The target is a bacterial CsbD-like domain-containing protein.

Target sequence: MNWDRIEGNWRQLKGKAIEQWGKLTDDDFDRMDGKREQLVGRIQEAYGIGRDEAERQVQDWSDRLQ

Starting binder sequence: PPNGRPLTPEEKQRATQEILRRAAEEIRRLKLQGKEEEDVVVAAIRLAQKLIKEAGLNDEDAQAVIREVAKIARQPLSQ

Predicted structure:
């Protein structure tokens, strides 16, 4: 699913995002408002991983959405 | 656990089973109230996150529990 569609459906995809990244809080996901850059940044901080790995996880997750 | 001591396998199993039991009860309650599936998923994960923190599960075990809770929440009610 492309990010324009993810952003427009964020409320309905929040549960799937929280399922993927259980260390992120509901407040984190609400503040992101479906913005890819915000999600990548919060994954980096919460999981202590680099940007390339966080971007890879986000890309893989978005590719699994239909 | 206190002082950052890792849980034994038995402590982990008991905590996981209790968290899943409590999440399944909440899921059933919300579905019987007619809540939409995605609202049920979010609420169940919120409960699981609270219980995970109280039990002191490590990050790997916590993520496995959250995935199982979400799976249960997306299943239809048994009987």
């Amino acid at each position: 699913m492309n990010w324009d569609r993810i952003e427009g459906n964020w409320r309905q995809l929040k549960g799937k995002a929280i399922e993927q990244w259980g260390k992120l809080t509901d407040d984190d996901f609400d503040r992101m408002d479906g913005k890819r850059e915000q999600l990548v940044g919060r994954i980096q901080e919460a999981y202590g991983i680099g940007r390339d790995e966080a971007e890879r996880q986000v890309q893989d997750w978005s590719d699994r959405l239909q | 656990p206190p002082n950052g001591r890792p849980l034994t396998p038995e402590e982990k199993q008991r905590a996981t089973q209790e968290i899943l039991r409590r999440a399944a009860e909440e899921i059933r309650r919300l579905k019987l109230q007619g809540k939409e599936e995605e609202d049920v998923v979010v609420a169940a994960i919120r409960l699981a996150q609270k219980l995970i923190k109280e039990a002191g599960l490590n990050d790997e075990d916590a993520q496995a529990v959250i995935r199982e809770v979400a799976k249960i929440a997306r299943q239809p009610l048994s009987q």

All structures and changes in binding described here are computed predictions rather than measurements.

What happens when the binder receives V41R, Q49H and A70V? The candidate is predicted to diminish binding sharply, and no reliable pose emerges. In the starting design, V41 rests against target G15, A70 against target E19, and Q49 hydrogen-bonds to the backbone of target G22. Glycine lets a neighboring helix approach closely, so a long arginine may not fit opposite it.

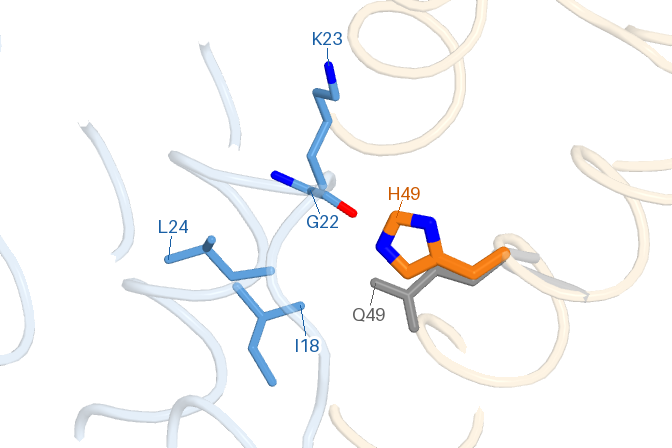
Q49H is overlaid on the parent pose near target I18, G22, K23 and L24, with the old side chain gray, the new one orange and target residues blue. Each close-up shows one of several predicted models, with close polar atoms joined by dashes; the description keeps to bonds found in a majority of the models.

How do D39E, I45M, R46Y and Q63H fare together? They are computed to be very unfavorable, leaving the complex uncertain. D39 has no stable contact, but I45 lies against target I18 and E19, R46 forms a salt bridge with target D26, and Q63 hydrogen-bonds to the target backbone at E19, Q20 and G22. With so much altered, the cause cannot be singled out.

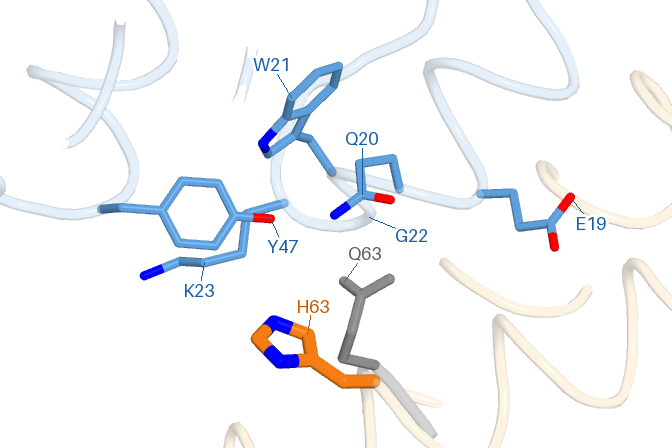
Q63H is overlaid on the parent pose beside target E19 through K23 and Y47.

What about E38K, Q63M and I66L? This set is predicted to diminish binding greatly, with no dependable placement of the binder. E38 only grazes target Q12, G15 and K16, yet a lysine there might repel K16. Methionine cannot make the hydrogen bonds of Q63, and leucine reshapes the surface that I66 presents to target E19 and G22.

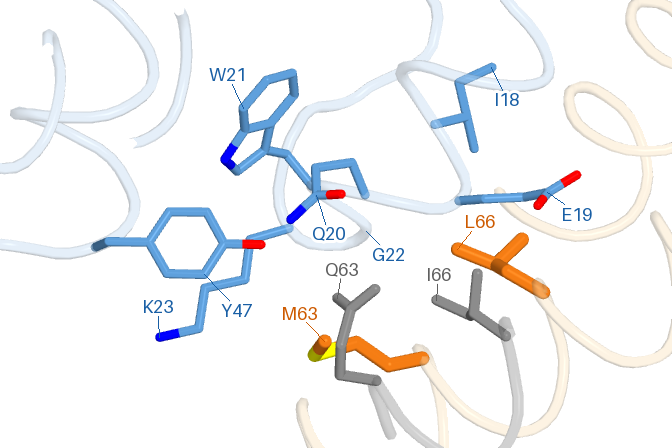
Q63M and I66L are shown with target I18 through K23 and Y47.

What follows from E25Q, Q49R, D59P and Q63E? The combination is computed to be unfavorable, and its pose is uncertain. Binder E25 makes no lasting contact, whereas D59, in the third helix, forms a salt bridge with target K23. Proline removes that charge and may distort the helix, while both residues that hydrogen-bond to the target backbone change as well.

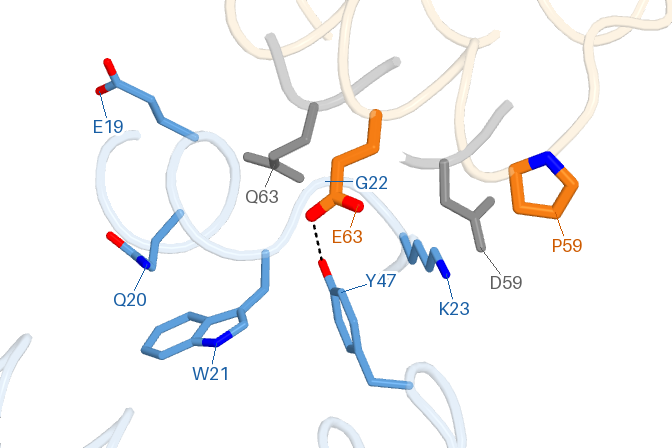
Q63E and D59P appear with target E19 through K23 and Y47.

What is the effect of D39Y, V42L and Q49K? Predicted binding is essentially unchanged, so the parent sequence stays. Y39 remains out of contact. L42 settles against target K14, which valine only brushes, and K49 hydrogen-bonds to the backbone of target L24 as well as G22. However, V41 loses its packing on target G15 and R46 its packing on target D26, so gains and losses may cancel.

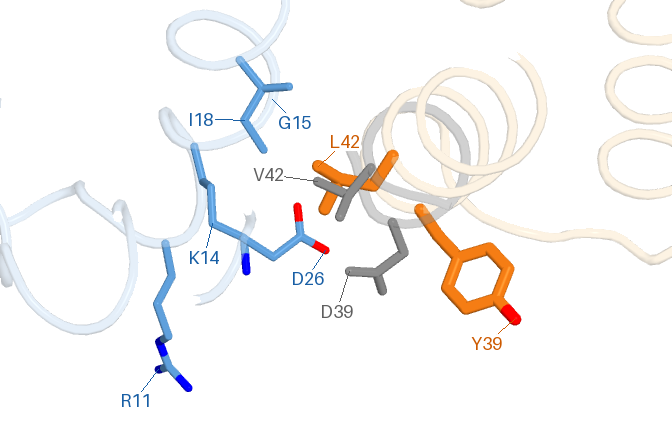
V42L and D39Y are shown with target R11, K14, G15, I18 and D26.

How does a candidate with E38P, V42A, Q49R and D59P perform? It is computed to be highly unfavorable, without a trustworthy pose. Prolines enter both contacting helices, the salt bridge from D59 to target K23 is removed, and alanine offers less surface toward target K14 and D26. Q49R and D59P have so far appeared only together, so their effects cannot be separated.

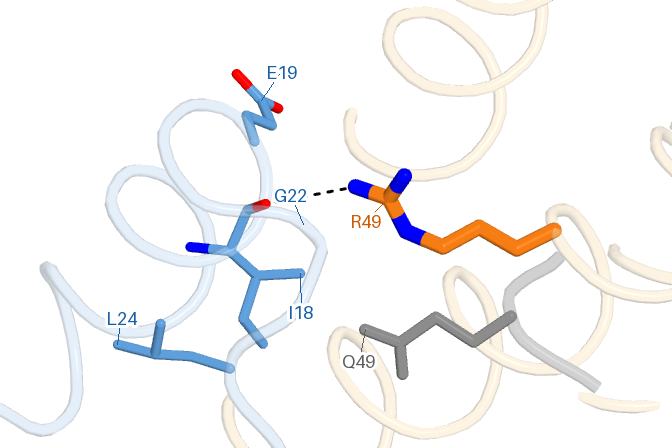
Q49R is drawn beside target I18, E19, G22 and L24.

What do R46T, D59W and R67Q bring? They are predicted to boost binding greatly, and this candidate becomes the parent sequence. T46 only skims target D26, giving up a salt bridge but also removing a positive charge near target K14. W59 trades the salt bridge with target K23 for packing against G22 and K23, while Q67, like the arginine before it, hardly reaches target E19.

Elsewhere, V42 now rests on target D26 and Q49 adds a hydrogen bond to the backbone of target L24, although R74 comes near the like-charged target K16. A broad aromatic ring suits the exposed surface of a glycine and the hydrocarbon stem of a lysine. That and the relief of repulsion are plausible explanations, but neither is tested alone.

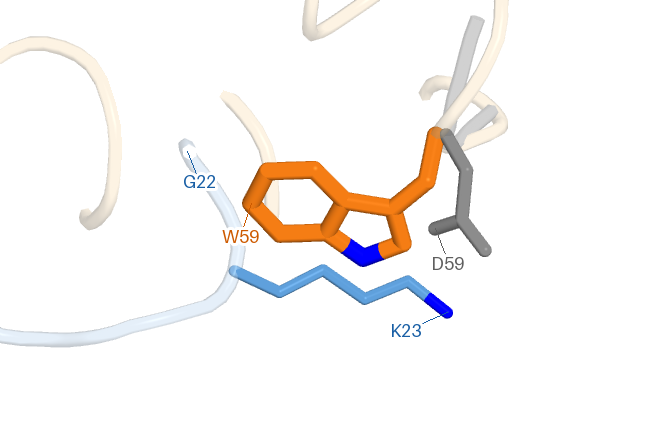
D59W is shown with target G22 and K23.

Where do E38S, V41H and Q67Y lead? Relative to the new parent sequence, they are predicted to diminish binding severely, and the binder finds no clear position. E38 and Q67 make only glancing contacts. V41 sits directly on target G15, where a histidine ring may be too bulky.

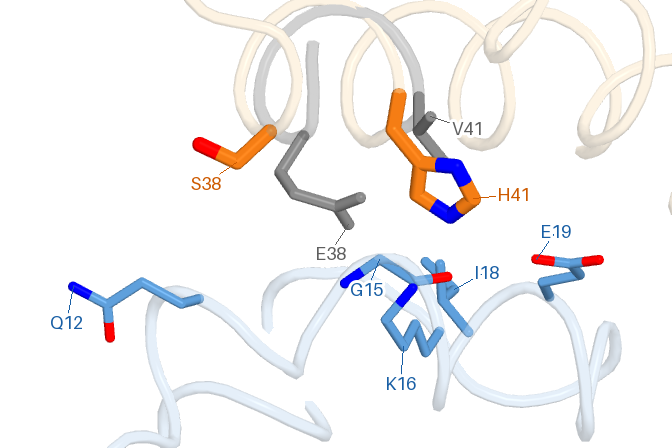
V41H and E38S are overlaid on the parent pose near target Q12, G15, K16, I18 and E19.

What comes of E38D, Q49D and Q67A? All three replacements shorten side chains, and together they are computed to be strongly unfavorable, with no credible pose. Q49 hydrogen-bonds to the target backbone at G22 and L24. Aspartate has less reach and cannot donate a hydrogen bond to a backbone carbonyl, which may explain part of the loss.

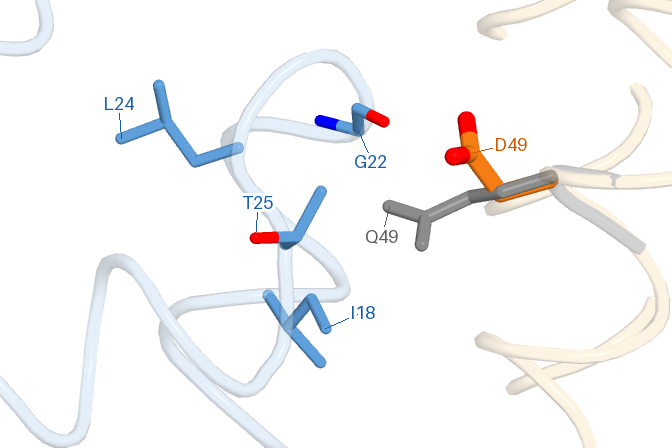
Q49D is overlaid on the parent pose beside target I18, G22, L24 and T25.

How does the binder respond to E38H, V41H, Q63N and R74Q? The set is predicted to diminish binding substantially, and the arrangement of the complex is unresolved. Histidine again replaces the valine facing target G15, and asparagine shortens the reach of position 63 toward the target backbone. R74Q removes a like charge near target K16 but sacrifices a salt bridge with target E19.

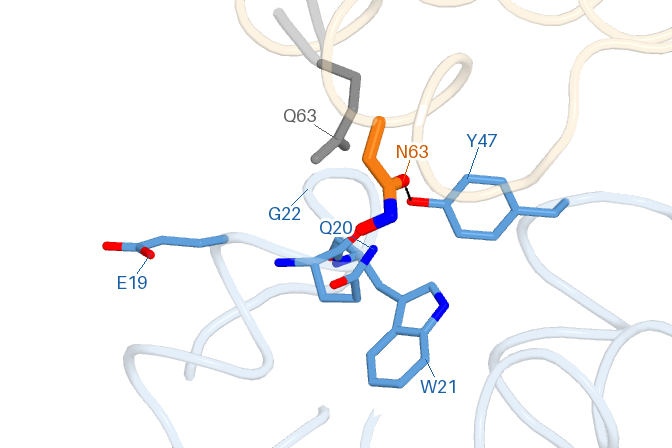
Q63N is shown with target E19 through G22 and Y47.

What results from V41F, I45L, Q63T and R74M? This candidate is computed to be far less favorable than the parent sequence and yields no reliable pose. Phenylalanine may crowd target G15, while leucine changes the branching that I45 presents to target I18 and E19. Threonine is shorter than Q63, and methionine cannot form the salt bridge of R74.

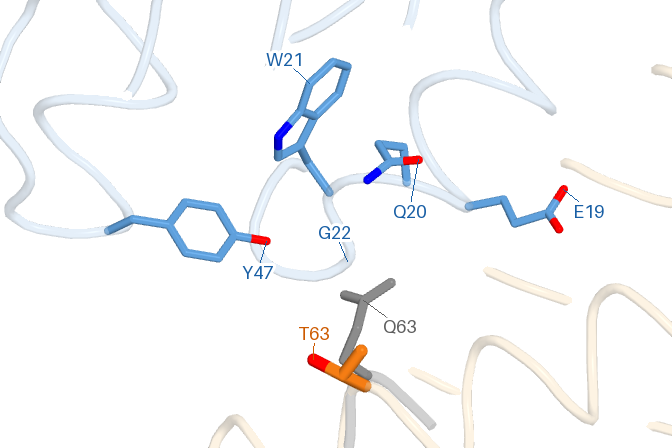
Q63T is overlaid on the parent pose near target E19 through G22 and Y47.

What if the replacements are E38V, W59Y, I66E and R74M? They are predicted to diminish binding markedly, leaving the pose in doubt. Tyrosine offers a smaller ring to target G22 and K23, and glutamate puts a charge where I66 covers G22. Adding that acid while removing R74 may also make the third helix a poor partner for target E19.

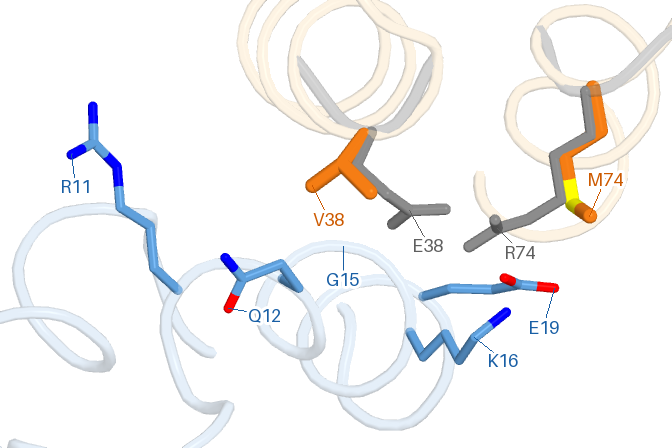
E38V and R74M are overlaid on the parent pose with target R11, Q12, G15, K16 and E19.

What do E38N, V41F and V42F do? The computed effect is very unfavorable, and no convincing complex forms. In the parent sequence, V41 meets target G15 and V42 meets target K14 and D26. Adjacent phenylalanines could hold the helices apart, even though leucine at 42 is accommodated in an earlier candidate.

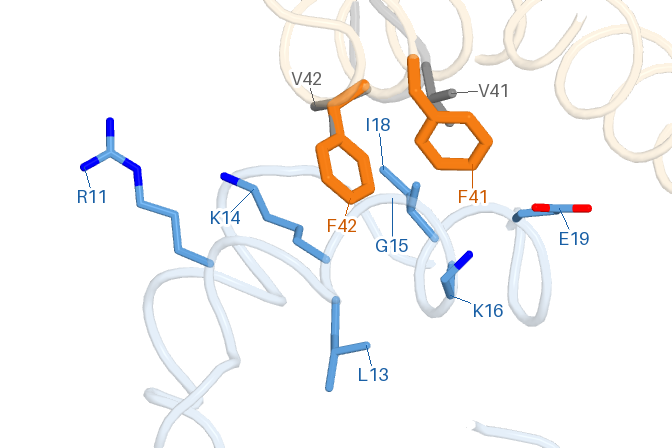
V42F and V41F are overlaid on the parent pose near target R11, L13 through K16, I18 and E19.

How do I45L, Q49N and R74F compare with the parent sequence? They are predicted to diminish binding by a wide margin, with an uncertain pose. The first two look conservative, but leucine may fit target I18 and E19 differently, and asparagine may fall short of the target backbone at G22 and L24. Phenylalanine also abolishes the salt bridge to target E19.

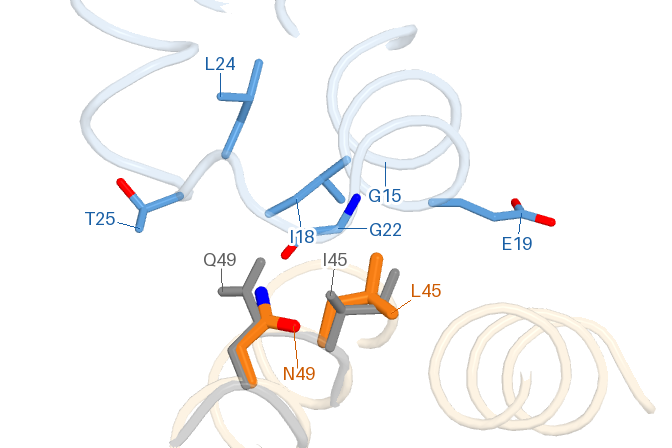
Q49N and I45L are overlaid on the parent pose with target G15, I18, E19, G22, L24 and T25.

What changes with P1S, E37G, A44G and Q63K? This candidate is predicted to boost binding and is carried forward as the parent sequence. Positions 1 and 37, in loops, and 44, in the second helix, make no stable target contact before or after. K63 gives up the backbone hydrogen bonds of Q63 and has no lasting contact of its own, so those bonds appear dispensable here.

Meanwhile, E38 gains a hydrogen bond to the backbone of target K16, and W59 now also reaches target Y47. The glycines might let the second helix settle differently, but the replaced residues' own contacts do not explain the gain.

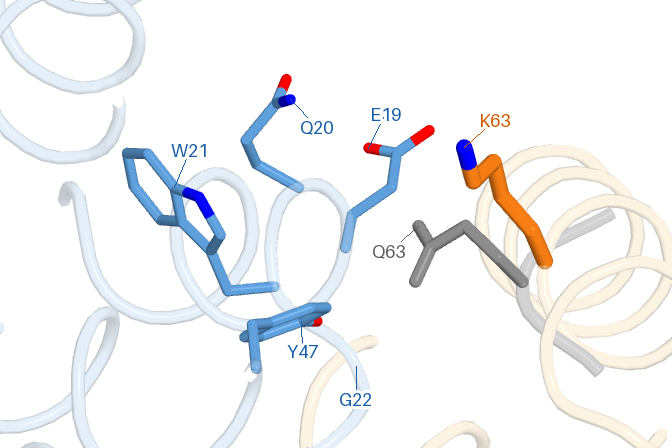
Q63K is shown beside target E19 through G22 and Y47.

What is the outcome of V41L, I45V and W59Q? Against the updated parent sequence, they are computed to be highly unfavorable, and the binder has no dependable pose. Leucine adds bulk opposite target G15, valine trims the surface meeting target I18 and E19, and glutamine removes the ring lying across target G22, K23 and Y47.

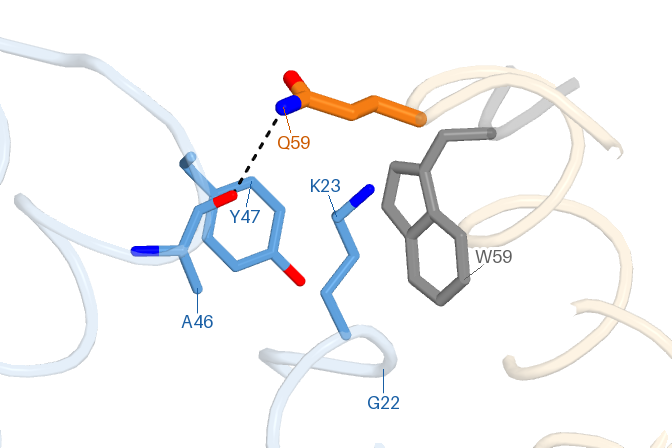
W59Q is drawn with target G22, K23, A46 and Y47.

How do V41R, W59E and K71R work out? Together they are predicted to diminish binding steeply, again without a well-defined complex. K71 has no regular target contact, so the other replacements are likelier causes. Arginine may crowd target G15, and glutamate, although it could pair with target K23, cannot supply the broad surface of tryptophan.

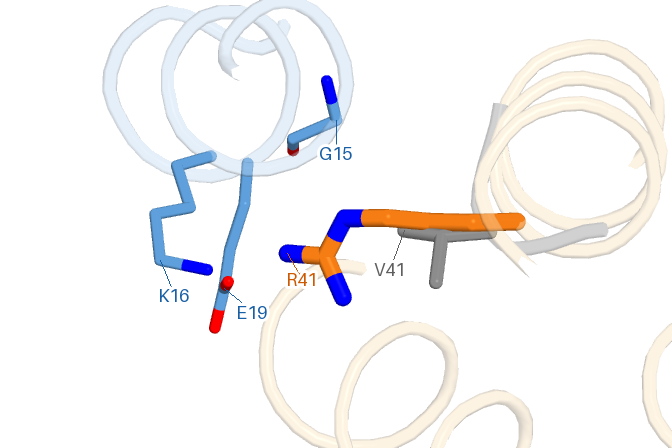
V41R is overlaid on the parent pose near target G15, K16 and E19.

What happens with E38W, A70K and R74L? The candidate is computed to be much less favorable, and its pose cannot be trusted. Tryptophan replaces the glutamate that hydrogen-bonds to the backbone of target K16, and leucine removes the salt bridge to target E19. Lysine at 70 could in principle pair with E19, but may be too long for a spot where alanine already makes contact.

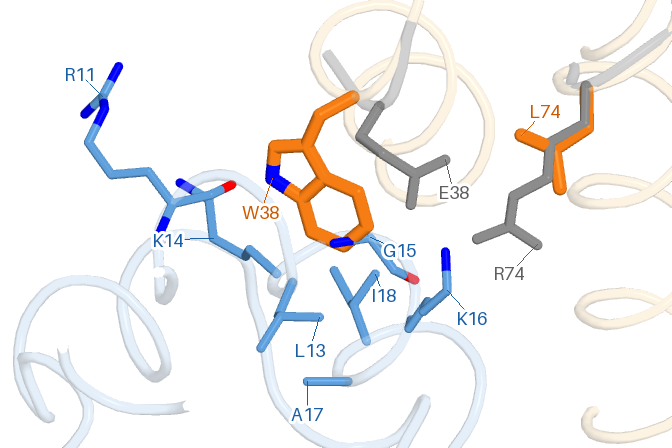
E38W and R74L are overlaid on the parent pose with target R11 and L13 through I18.

The best design overall carries R46T, D59W and R67Q together with P1S, E37G, A44G and Q63K. It has a confidently modelled interface and is predicted to bind far better than the starting design.

Final binder sequence: SPNGRPLTPEEKQRATQEILRRAAEEIRRLKLQGKEGEDVVVAGITLAQKLIKEAGLNWEDAKAVIQEVAKIARQPLSQ

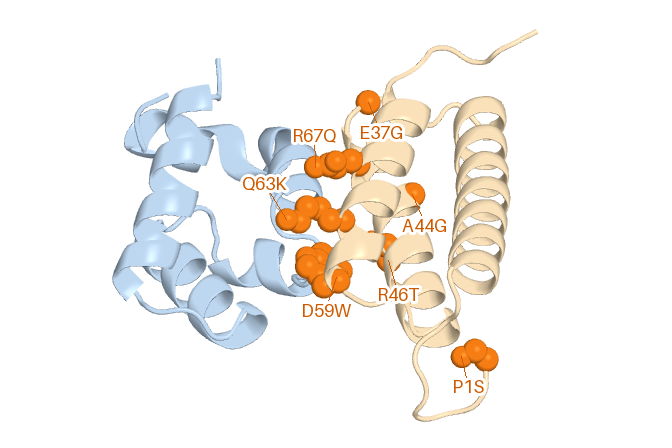
The final complex is shown with the target pale blue, the binder pale orange and side chains that differ from the start as orange spheres.

The predictions favor a binder whose second and third helices fit closely along the target from K14 to D26. On the second helix, that means a compact valine at 41 against target G15, a modest hydrophobic residue at 42 against K14 and D26, and isoleucine at 45 against I18 and E19. Glutamate at 38 engages the backbone of target K16. Position 49 suits a hydrogen-bond donor that reaches the target backbone at G22 and L24, with glutamine retained and lysine apparently tolerated. Threonine at 46 avoids placing a positive charge beside target K14.

On the third helix, the predictions favor tryptophan at 59 across target G22, K23 and Y47, isoleucine at 66 against G22, and alanine at 70 with arginine at 74 to meet E19. Position 63 need not contact the target.

They disfavor candidates with larger residues at 41, reshaped side chains at 45 or 66, shorter ones at 49, loss of the tryptophan at 59 or the charge at 74, or prolines in the contacting helices. Because every candidate combines several replacements, these position-by-position preferences remain inferences.